# Mutating a nanobody against an archaeal HTH domain

The target is a helix-turn-helix (HTH) domain-containing protein from Candidatus Aenigmatarchaeota archaeon, and the sequence shown may be one domain of it. HTH domains are best known for binding DNA. The binder is a nanobody, a single antibody domain that usually meets its target through three loops, CDR1, CDR2 and CDR3. Every structure and every outcome below is computed; nothing here has been measured at the bench.

Target: MKNNFRERILELLKSRPDGLTILDISIQLRANRNTITKYIYELSGAGVINQRRIGVAKLCSLSKYARRDK

Starting design: QVQLQESGGGLVQAGGSLRLSCAASGRTSSIKMIGWFRQAPGKEREFVATVVWSVDITVYADFVKGRFTLSRDNAKNMVYLQMNSLKPEDTAVYYCGAQTGWTNKPIPGNYDYWGQGTQVTVSS

Co-folded model of the target and the binder:
Amino acid sequence: MKNNFRERILELLKSRPDGLTILDISIQLRANRNTITKYIYELSGAGVINQRRIGVAKLCSLSKYARRDK
Amino acid sequence: QVQLQESGGGLVQAGGSLRLSCAASGRTSSIKMIGWFRQAPGKEREFVATVVWSVDITVYADFVKGRFTLSRDNAKNMVYLQMNSLKPEDTAVYYCGAQTGWTNKPIPGNYDYWGQGTQVTVSS
Repeated sequence: MKNNFRERILELLKSRPDGLTILDISIQLRANRNTITKYIYELSGAGVINQRRIGVAKLCSLSKYARRDK
Repeated sequence: QVQLQESGGGLVQAGGSLRLSCAASGRTSSIKMIGWFRQAPGKEREFVATVVWSVDITVYADFVKGRFTLSRDNAKNMVYLQMNSLKPEDTAVYYCGAQTGWTNKPIPGNYDYWGQGTQVTVSS
């Protein structure tokens, strides 16, 4: 019932348009990194989050457009 | 159970605008995403735009290119699709769909509930 990590992640990214790493998100939400990773991959699969690489870091941010890969 | 009802379709000249509405009723607290799909004659139903209901985040298909804007009125359980700069290629039946899960791409097979559709016809 109280598991609303998906919404909390999305709200956090909404306030941070420049993006956050999974580590940043886990620290901000005081949550286990593996848990955040699971939800980030789920939300990326749903097309609502993008991940992009900058150096060795991967930044998560909200998507604006979904790609169709057929 | 969720019920969806579209309205606002019609005939419009190229370059014109239409606003589609989708009214959601029933067990609306279970909805995670509501979006618009369209189906032109002889084609598969394709994704247009969706909103993540709880946080009001919108995602658009690439072909929209800023011409369409999805918005919602959470007090009325309404989702709107403002369609500007319409082209004959936009002619289709537009469907409102609702998804109660999170893990699915915005494809028709992942949406659980559908409206009856509203016809949009764009004349040249």

Both chains are numbered sequentially from their first residue. The site on the target combines three surfaces. One is helical, where Leu10 and Leu43 lie among the charged residues Arg6, Glu7, Glu11, Lys14 and Glu42. The second is a small, mostly nonpolar patch around Ala46, Gly47 and Val48, with Leu62 on a nearby strand. The third is the tail from Ser63 to Lys70, rich in positive charge. The model has no pose it trusts for the starting design, so no contacts can yet be assigned to its residues.

## Mutant 1: valine 55 to leucine, aspartate 56 to serine, isoleucine 57 to glutamate, lysine 105 to tyrosine

Three mutations fall in CDR2 and one in CDR3. They enlarge a nonpolar residue, remove a negative charge, put one in place of a greasy side chain, and trade a positive charge for an aromatic ring. What the old residues touch is unknown.

The mutant is a poorer predicted binder than the starting design, which stays the best design so far. There is still no trusted pose, so the contacts can't explain the drop or divide it among the four mutations.

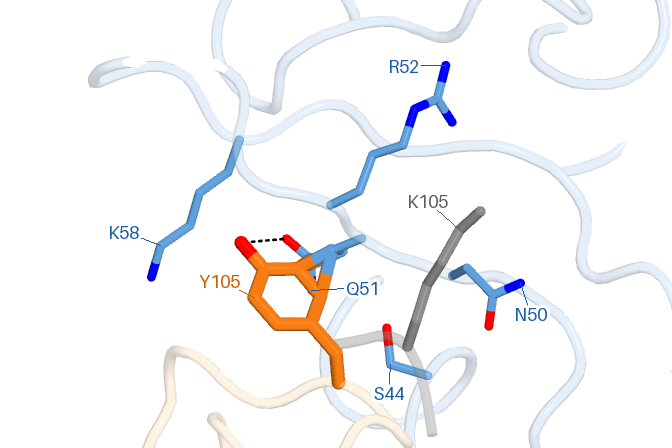
Lysine 105 to tyrosine, old side chain gray and new one orange, with the old binder laid onto the new pose and the target's Ser44, Asn50, Gln51, Arg52 and Lys58 in blue. Each close-up shows one of several predicted models, with close polar atoms joined by dashes; a bond that most other predictions lack is treated as absent in the text.

## Mutant 2: methionine 33 to glutamate, threonine 58 to tyrosine, valine 59 to tyrosine, lysine 105 to glutamate

Here CDR1 exchanges a flexible nonpolar residue for an acid, CDR2 gains two aromatic rings, and CDR3 reverses a charge. The old side chains again have no reliable contacts to compare.

By the model, this mutant is less likely to bind, and the starting design is kept. No dependable pose appears, so the cause stays open.

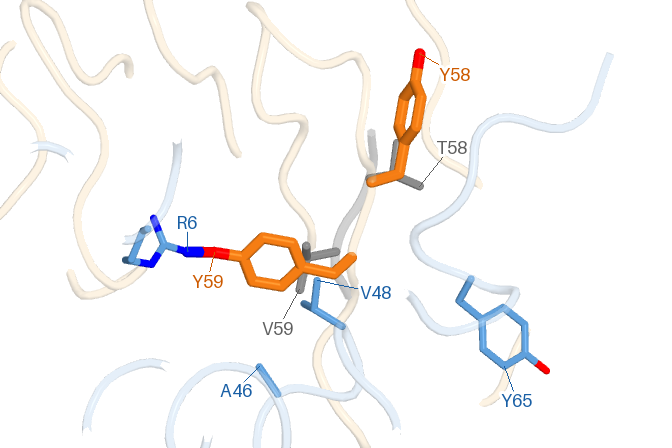
Valine 59 to tyrosine and threonine 58 to tyrosine, with the old binder laid onto the new pose and the target's Arg6, Ala46, Val48 and Tyr65 drawn.

## Mutant 3: isoleucine 57 to leucine, threonine 58 to alanine, asparagine 104 to threonine, lysine 105 to glutamate

The CDR2 mutations are modest: one nonpolar shape for another, and the loss of a hydroxyl. In CDR3, asparagine 104 becomes a smaller polar residue and lysine 105 turns negative.

Predicted affinity is lower, and the best design so far doesn't change. Glutamate 105 is shared with the previous mutant, but both times it arrives in company, so it can't be blamed by itself.

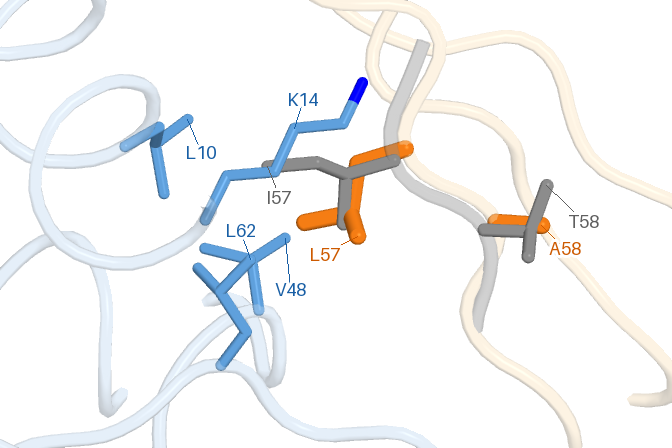
Isoleucine 57 to leucine and threonine 58 to alanine, with the target's Leu10, Lys14, Val48 and Leu62 drawn.

## Mutant 4: methionine 33 to phenylalanine

This single mutation in CDR1 replaces a flexible nonpolar chain with a flat aromatic one. Methionine 33 has no contacts that can be trusted.

The mutant is a better predicted binder and becomes the best design so far. The model now settles on a pose, with the binder's Phe33 against the target's Val48. A likely reason is that the ring offers a broad nonpolar face to a nonpolar residue.

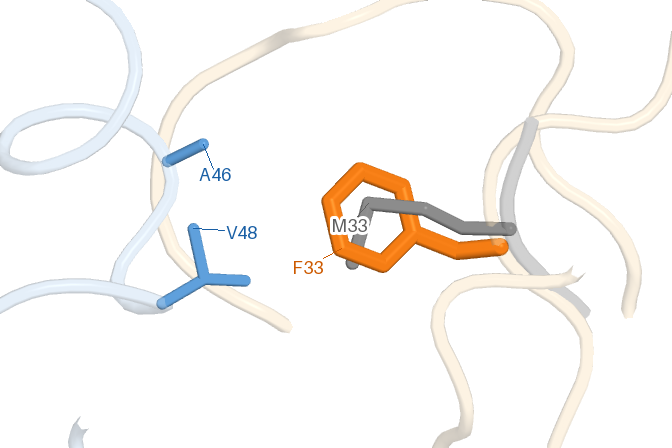
Methionine 33 to phenylalanine, with the target's Ala46 and Val48 drawn.

## Mutant 5: serine 54 to arginine, aspartate 56 to serine, tryptophan 102 to phenylalanine, isoleucine 107 to asparagine

With a pose in hand, the old contacts can be read. In CDR2, Ser54 only grazes the target's Glu7, and Asp56 lightly meets Lys14. In CDR3, Trp102 lies across Arg6, Leu10, Glu42 and Leu43, while Ile107 has no steady contact.

The modelled interaction gets much weaker, so the Phe33 design is retained. The pose is lost as well. Trp102 had the widest contact of the four, and phenylalanine's smaller ring system may cover less of that surface, but the mutations aren't separated.

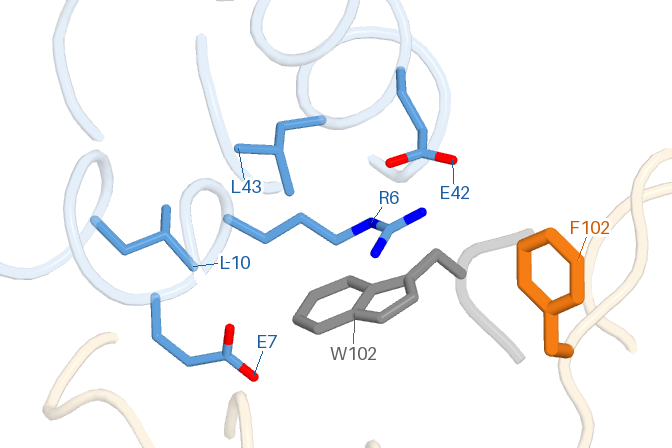
Tryptophan 102 to phenylalanine, laid onto the earlier design's pose, with the target's Arg6, Glu7, Leu10, Glu42 and Leu43 drawn.

## Mutant 6: proline 106 to asparagine

In CDR3, Pro106 rests against the target's Ala66. The mutation replaces a rigid nonpolar residue with a polar one that can hydrogen-bond through its side chain.

This mutant is far superior by the score and is the new best design so far. Asn106 now hydrogen-bonds through its side chain to the backbone of Arg67 and Lys70, and also packs against Lys70. Those bonds, which proline's side chain can't make, probably contribute to the gain. Elsewhere, the binder's Glu46 reaches Arg68, Val52 meets Val48, and Val59 shifts from Ala66 to Ser63.

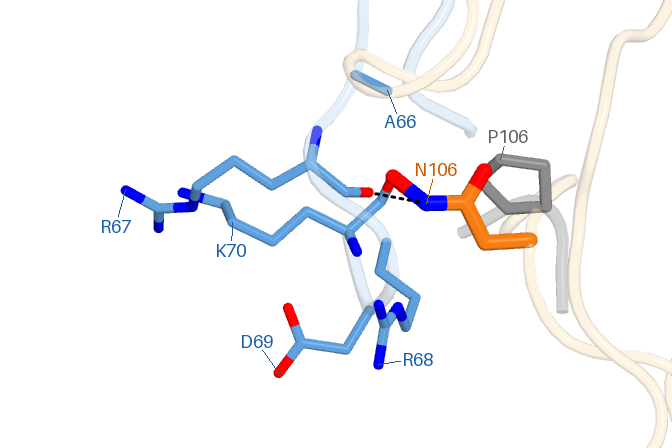
Proline 106 to asparagine, with the target's Ala66, Arg67, Arg68, Asp69 and Lys70 drawn.

## Mutant 7: serine 54 to asparagine, threonine 58 to aspartate, valine 59 to leucine, tryptophan 102 to lysine

Ser54 still sits lightly near the target's Glu7, and Thr58 near Ser63 and Lys64. Val59 packs against Ser63 and Tyr65, and Trp102 keeps its place over Arg6, Leu10, Glu42 and Leu43.

The mutant is a far poorer predicted binder, and the Asn106 design remains the reference. No reliable pose survives. Lysine has no aromatic surface to replace tryptophan's, which may matter here, though three other mutations came with it.

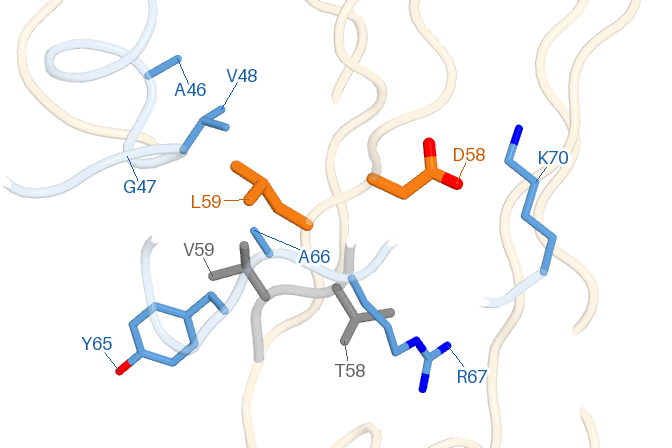
Valine 59 to leucine and threonine 58 to aspartate, with the target's Ala46, Gly47, Val48, Tyr65, Ala66, Arg67 and Lys70 drawn.

## Mutant 8: serine 54 to asparagine, isoleucine 57 to valine, threonine 100 to leucine, threonine 103 to serine

Ser54 has its slight contact with the target's Glu7, and Ile57 packs on Leu10 and Leu62. In CDR3, Thr100 has no steady partner and Thr103 comes only marginally near Ala46.

Predicted affinity is higher, and all four mutations are carried forward in the new best design so far. Asn54 now hydrogen-bonds to Glu7 and packs on it, which suits a polar side chain facing an acid. Val57 touches Lys14 and Leu62, Val52 moves from Val48 to Leu10, and Trp102 adds Glu7. Leu100 and Ser103 gain nothing visible. The improvement belongs to the group, since no mutation was tested separately.

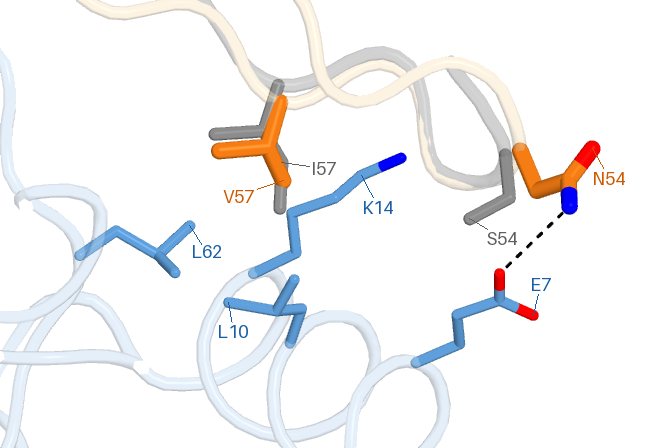
Isoleucine 57 to valine and serine 54 to asparagine, with the target's Glu7, Leu10, Lys14 and Leu62 drawn.

## Mutant 9: valine 55 to arginine

Val55, in CDR2, packs against the target's Glu7, Leu10 and Glu11, and its backbone hydrogen-bonds to Lys14. Arginine is much longer and positively charged.

The modelled interaction becomes far weaker, so Val55 stays. Arg55 keeps only its contact with Glu7, despite the opposite charges there. Asn54 lets go of Glu7, and the salt bridge between the binder's Glu46 and the target's Arg68 disappears. The likely problem is size: a long side chain where a compact one fitted.

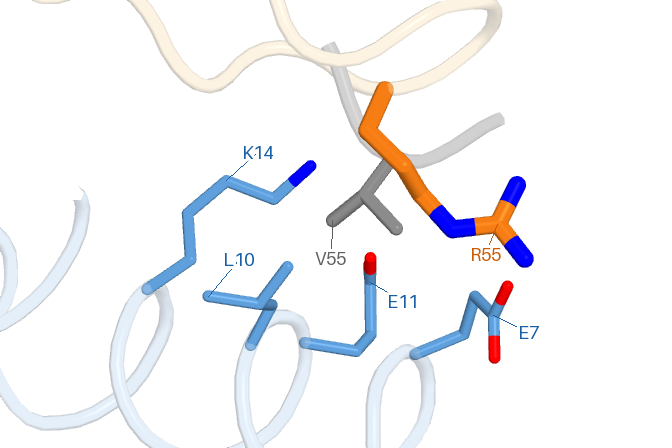
Valine 55 to arginine, with the target's Glu7, Leu10, Glu11 and Lys14 drawn.

## Mutant 10: asparagine 106 to phenylalanine

Asn106 holds the backbone of the target's Arg67 and Lys70 through its side chain. The mutation puts a large nonpolar ring there instead.

The result is inferior by the score, and Asn106 is kept. Phe106 packs on Gly47, and the binder's Phe47 and Val59 pick up Ala66. Against that, the hydrogen bonds to the tail vanish, as do the Glu46 salt bridge with Arg68 and Phe33's contact with Ala46. Phenylalanine's side chain can't form the lost hydrogen bonds, a plausible part of the drop.

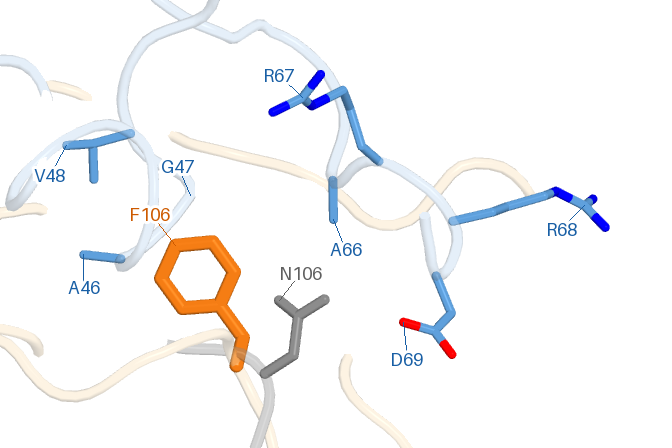
Asparagine 106 to phenylalanine, with the target's Ala46, Gly47, Val48, Ala66, Arg67, Arg68 and Asp69 drawn.

## Mutant 11: phenylalanine 33 to isoleucine

Phe33 now packs on both Ala46 and Val48 of the target. Isoleucine is also nonpolar, but smaller and without a ring.

Predicted affinity is essentially unchanged, so Phe33 stays in place. Ile33 has no steady contact of its own. Val52 gains Val48 while Val59 loses it, a swap that may offset some of the loss.

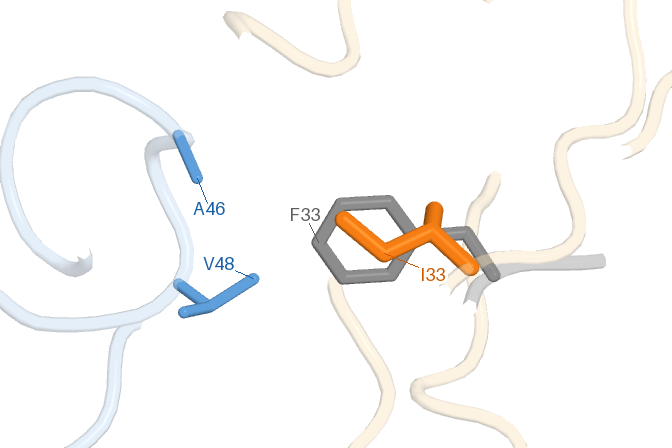
Phenylalanine 33 to isoleucine, with the target's Ala46 and Val48 drawn.

## Mutant 12: tryptophan 102 to glutamate

Trp102 spans the target's Arg6, Glu7, Leu10, Glu42 and Leu43. This mutation tests the position by itself, replacing a broad aromatic residue with an acid.

By the model, the mutant is much less likely to bind, and tryptophan is retained. Glu102 does form a salt bridge with Arg6, but it sits near Glu42, which carries the same charge, and its contacts with both leucines are gone. Asn54 also loses Glu7. One new salt bridge apparently doesn't repay the lost nonpolar cover.

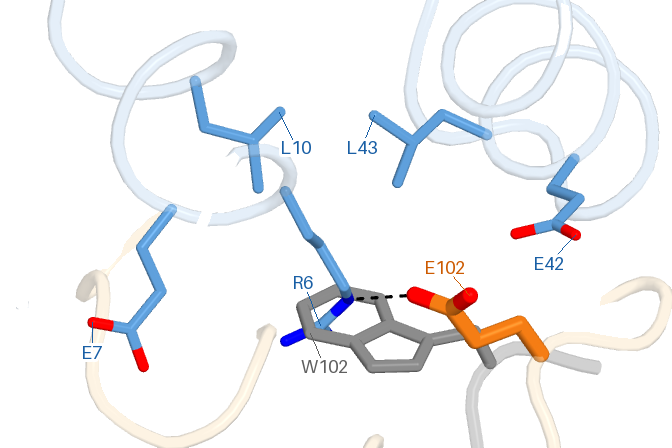
Tryptophan 102 to glutamate, with the target's Arg6, Glu7, Leu10, Glu42 and Leu43 drawn.

## Mutant 13: serine 103 to tyrosine

Ser103, next to the tryptophan in CDR3, has only a slight contact with the target's Ala46. Tyrosine adds a large ring.

The score hardly moves, and the best design so far stands. Tyr103 has the same slight contact, so the added bulk seems to find no new partner.

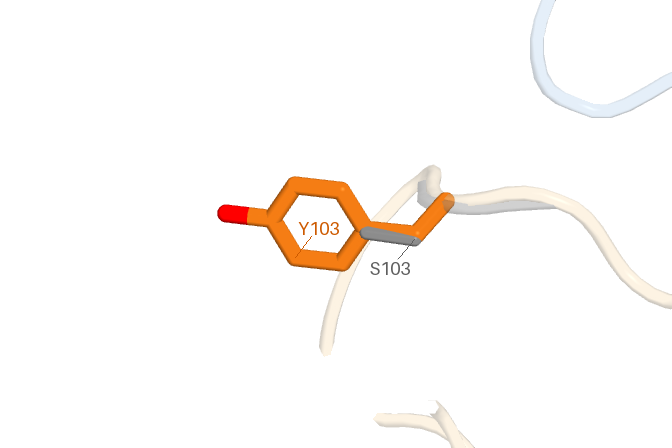
Serine 103 to tyrosine, with no target residue close enough to be drawn.

## Mutant 14: serine 103 to alanine

The same position now loses its hydroxyl. As before, Ser103 is only marginally in touch with Ala46.

The mutant is level with the best design so far, which is kept. Ala103 touches Ala46 just as lightly. Asn106 loses its hydrogen bond to the backbone of Arg67, with no clear cost in the prediction.

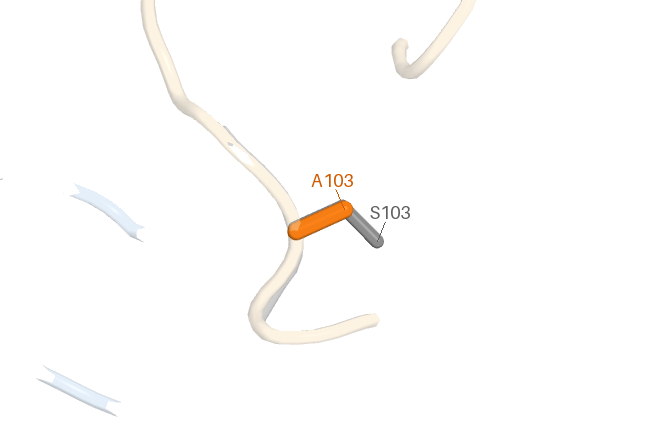
Serine 103 to alanine, with no target residue close enough to be drawn.

## Mutant 15: valine 55 to tyrosine, aspartate 56 to leucine, threonine 58 to phenylalanine, serine 103 to histidine

Val55 has its contacts with the target's Glu7, Leu10 and Glu11 and its backbone hydrogen bond to Lys14. The other three sit at the margins: Asp56 by Lys14, Thr58 by Ser63 and Lys64, and Ser103 by Ala46.

This is a far poorer predicted binder, and none of the mutations is adopted. Tyr55 keeps Glu7 and Glu11 but loses Leu10 and the bond to Lys14, while Asn54 loses Glu7. The other new residues touch only what the old ones did. Tyrosine's bulk at position 55 is a reasonable suspect, not an isolated cause.

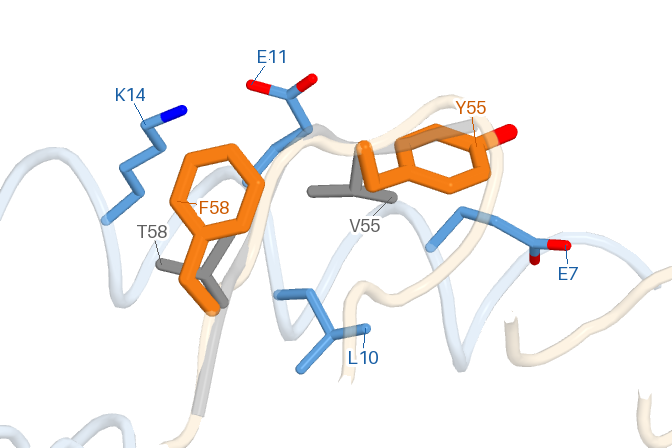
Valine 55 to tyrosine and threonine 58 to phenylalanine, with the target's Glu7, Leu10, Glu11 and Lys14 drawn.

## Mutant 16: phenylalanine 33 to isoleucine, aspartate 56 to threonine, lysine 105 to serine, asparagine 106 to histidine

Phe33 packs on the target's Ala46 and Val48, and Asp56 lies loosely by Lys14. Lys105 pairs backbone to backbone with Ala46, while its side chain hydrogen-bonds to the backbone of Gly47 and packs there. Asn106 holds the tail at Arg67 and Lys70.

The prediction comes out about even, so the best design so far is unchanged. Ser105 keeps the backbone pairing and adds a side-chain hydrogen bond to Ala46's backbone. His106 gives up the tail bonds but packs on Gly47 and Ala66. The Glu46 salt bridge is lost, while Phe47, Val52 and Val57 gain contacts. Gains and losses may roughly cancel.

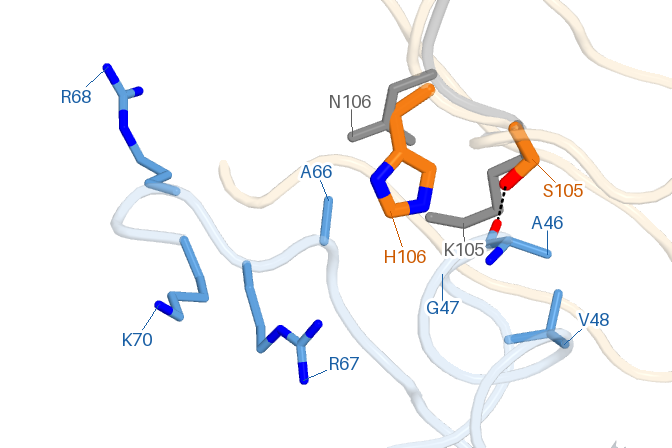
Asparagine 106 to histidine and lysine 105 to serine, with the target's Ala46, Gly47, Val48, Ala66, Arg67, Arg68 and Lys70 drawn.

## Mutant 17: threonine 58 to serine

Thr58, in CDR2, lies at the edge of the interface near the target's Ser63 and Lys64. Serine keeps the hydroxyl and drops a methyl group.

There is no real change in the predicted interaction, and threonine remains. Ser58 has the same faint contacts, as expected from so small a mutation at the edge.

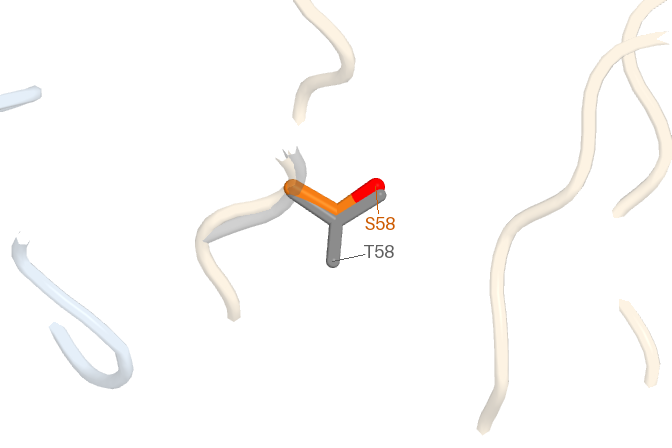
Threonine 58 to serine, with no target residue close enough to be drawn.

## Mutant 18: aspartate 56 to glutamate, valine 57 to phenylalanine, tryptophan 102 to lysine, lysine 105 to valine

Asp56 is lightly placed by the target's Lys14, and Val57 packs on Lys14 and Leu62. Trp102 covers Arg6, Glu7, Leu10, Glu42 and Leu43, and Lys105 holds Ala46 and Gly47.

The mutant is far inferior by the score, and the best design so far is kept. The trusted pose disappears, so no new contacts can be named. Losing tryptophan's aromatic surface is again a likely contributor, but the other three mutations can't be cleared.

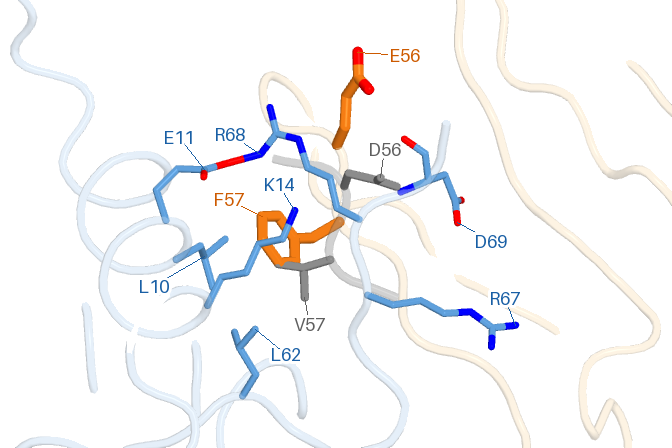
Valine 57 to phenylalanine and aspartate 56 to glutamate, with the target's Leu10, Glu11, Lys14, Leu62, Arg67, Arg68 and Asp69 drawn.

## The overall best design

The best design is the one reached at mutant 8. It carries Phe33, Asn54, Val57, Leu100, Ser103 and Asn106, and is a far better predicted binder than the starting design, with a pose the model trusts.

Final design: QVQLQESGGGLVQAGGSLRLSCAASGRTSSIKFIGWFRQAPGKEREFVATVVWNVDVTVYADFVKGRFTLSRDNAKNMVYLQMNSLKPEDTAVYYCGAQLGWSNKNIPGNYDYWGQGTQVTVSS

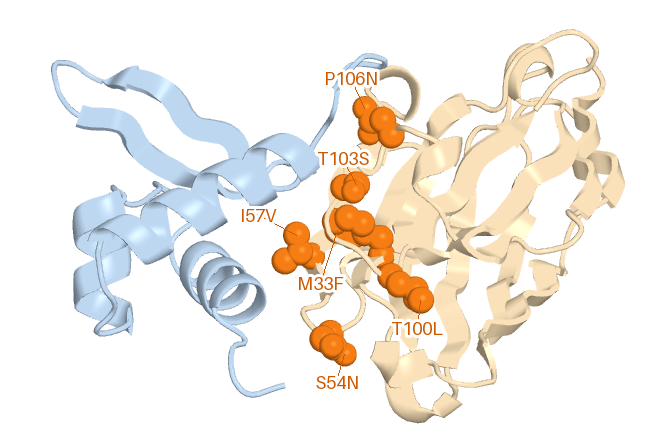
The whole final complex, target pale blue and binder pale orange, with the side chains that differ from the start shown as orange spheres.

## What this target wants from a binder

The predictions favor a broad aromatic residue at position 102, lying over Leu10, Leu43 and their charged neighbors. Tryptophan is the best residue tried. Glutamate alone costs a great deal, and phenylalanine and lysine appear only in groups that fare far worse.

Position 55 favors a compact nonpolar residue beside Glu7, Leu10 and Glu11. Arginine alone is far worse there, and the groups containing leucine or tyrosine also lose ground. Next to it, asparagine 54 suits Glu7, though its benefit was never isolated.

At position 106, a side chain that can hydrogen-bond to the tail's backbone looks valuable: asparagine far outdoes proline and also beats phenylalanine. Histidine holds level within a group without those bonds, so they may not be the only solution.

Position 33 favors a nonpolar residue. Phenylalanine improves on methionine in the early design, yet isoleucine does about as well later, so the ring isn't strictly needed. Valines 57 and 59 add nonpolar contacts, but their replacements were tested only in groups. Lysine 105 may be replaceable by serine, since the group carrying that mutation holds level.

Positions 58 and 103 sit at the edge, and small changes there do little. The main things to avoid are long or bulky side chains at 55 and the loss of tryptophan's surface at 102, even when a new charge finds a partner.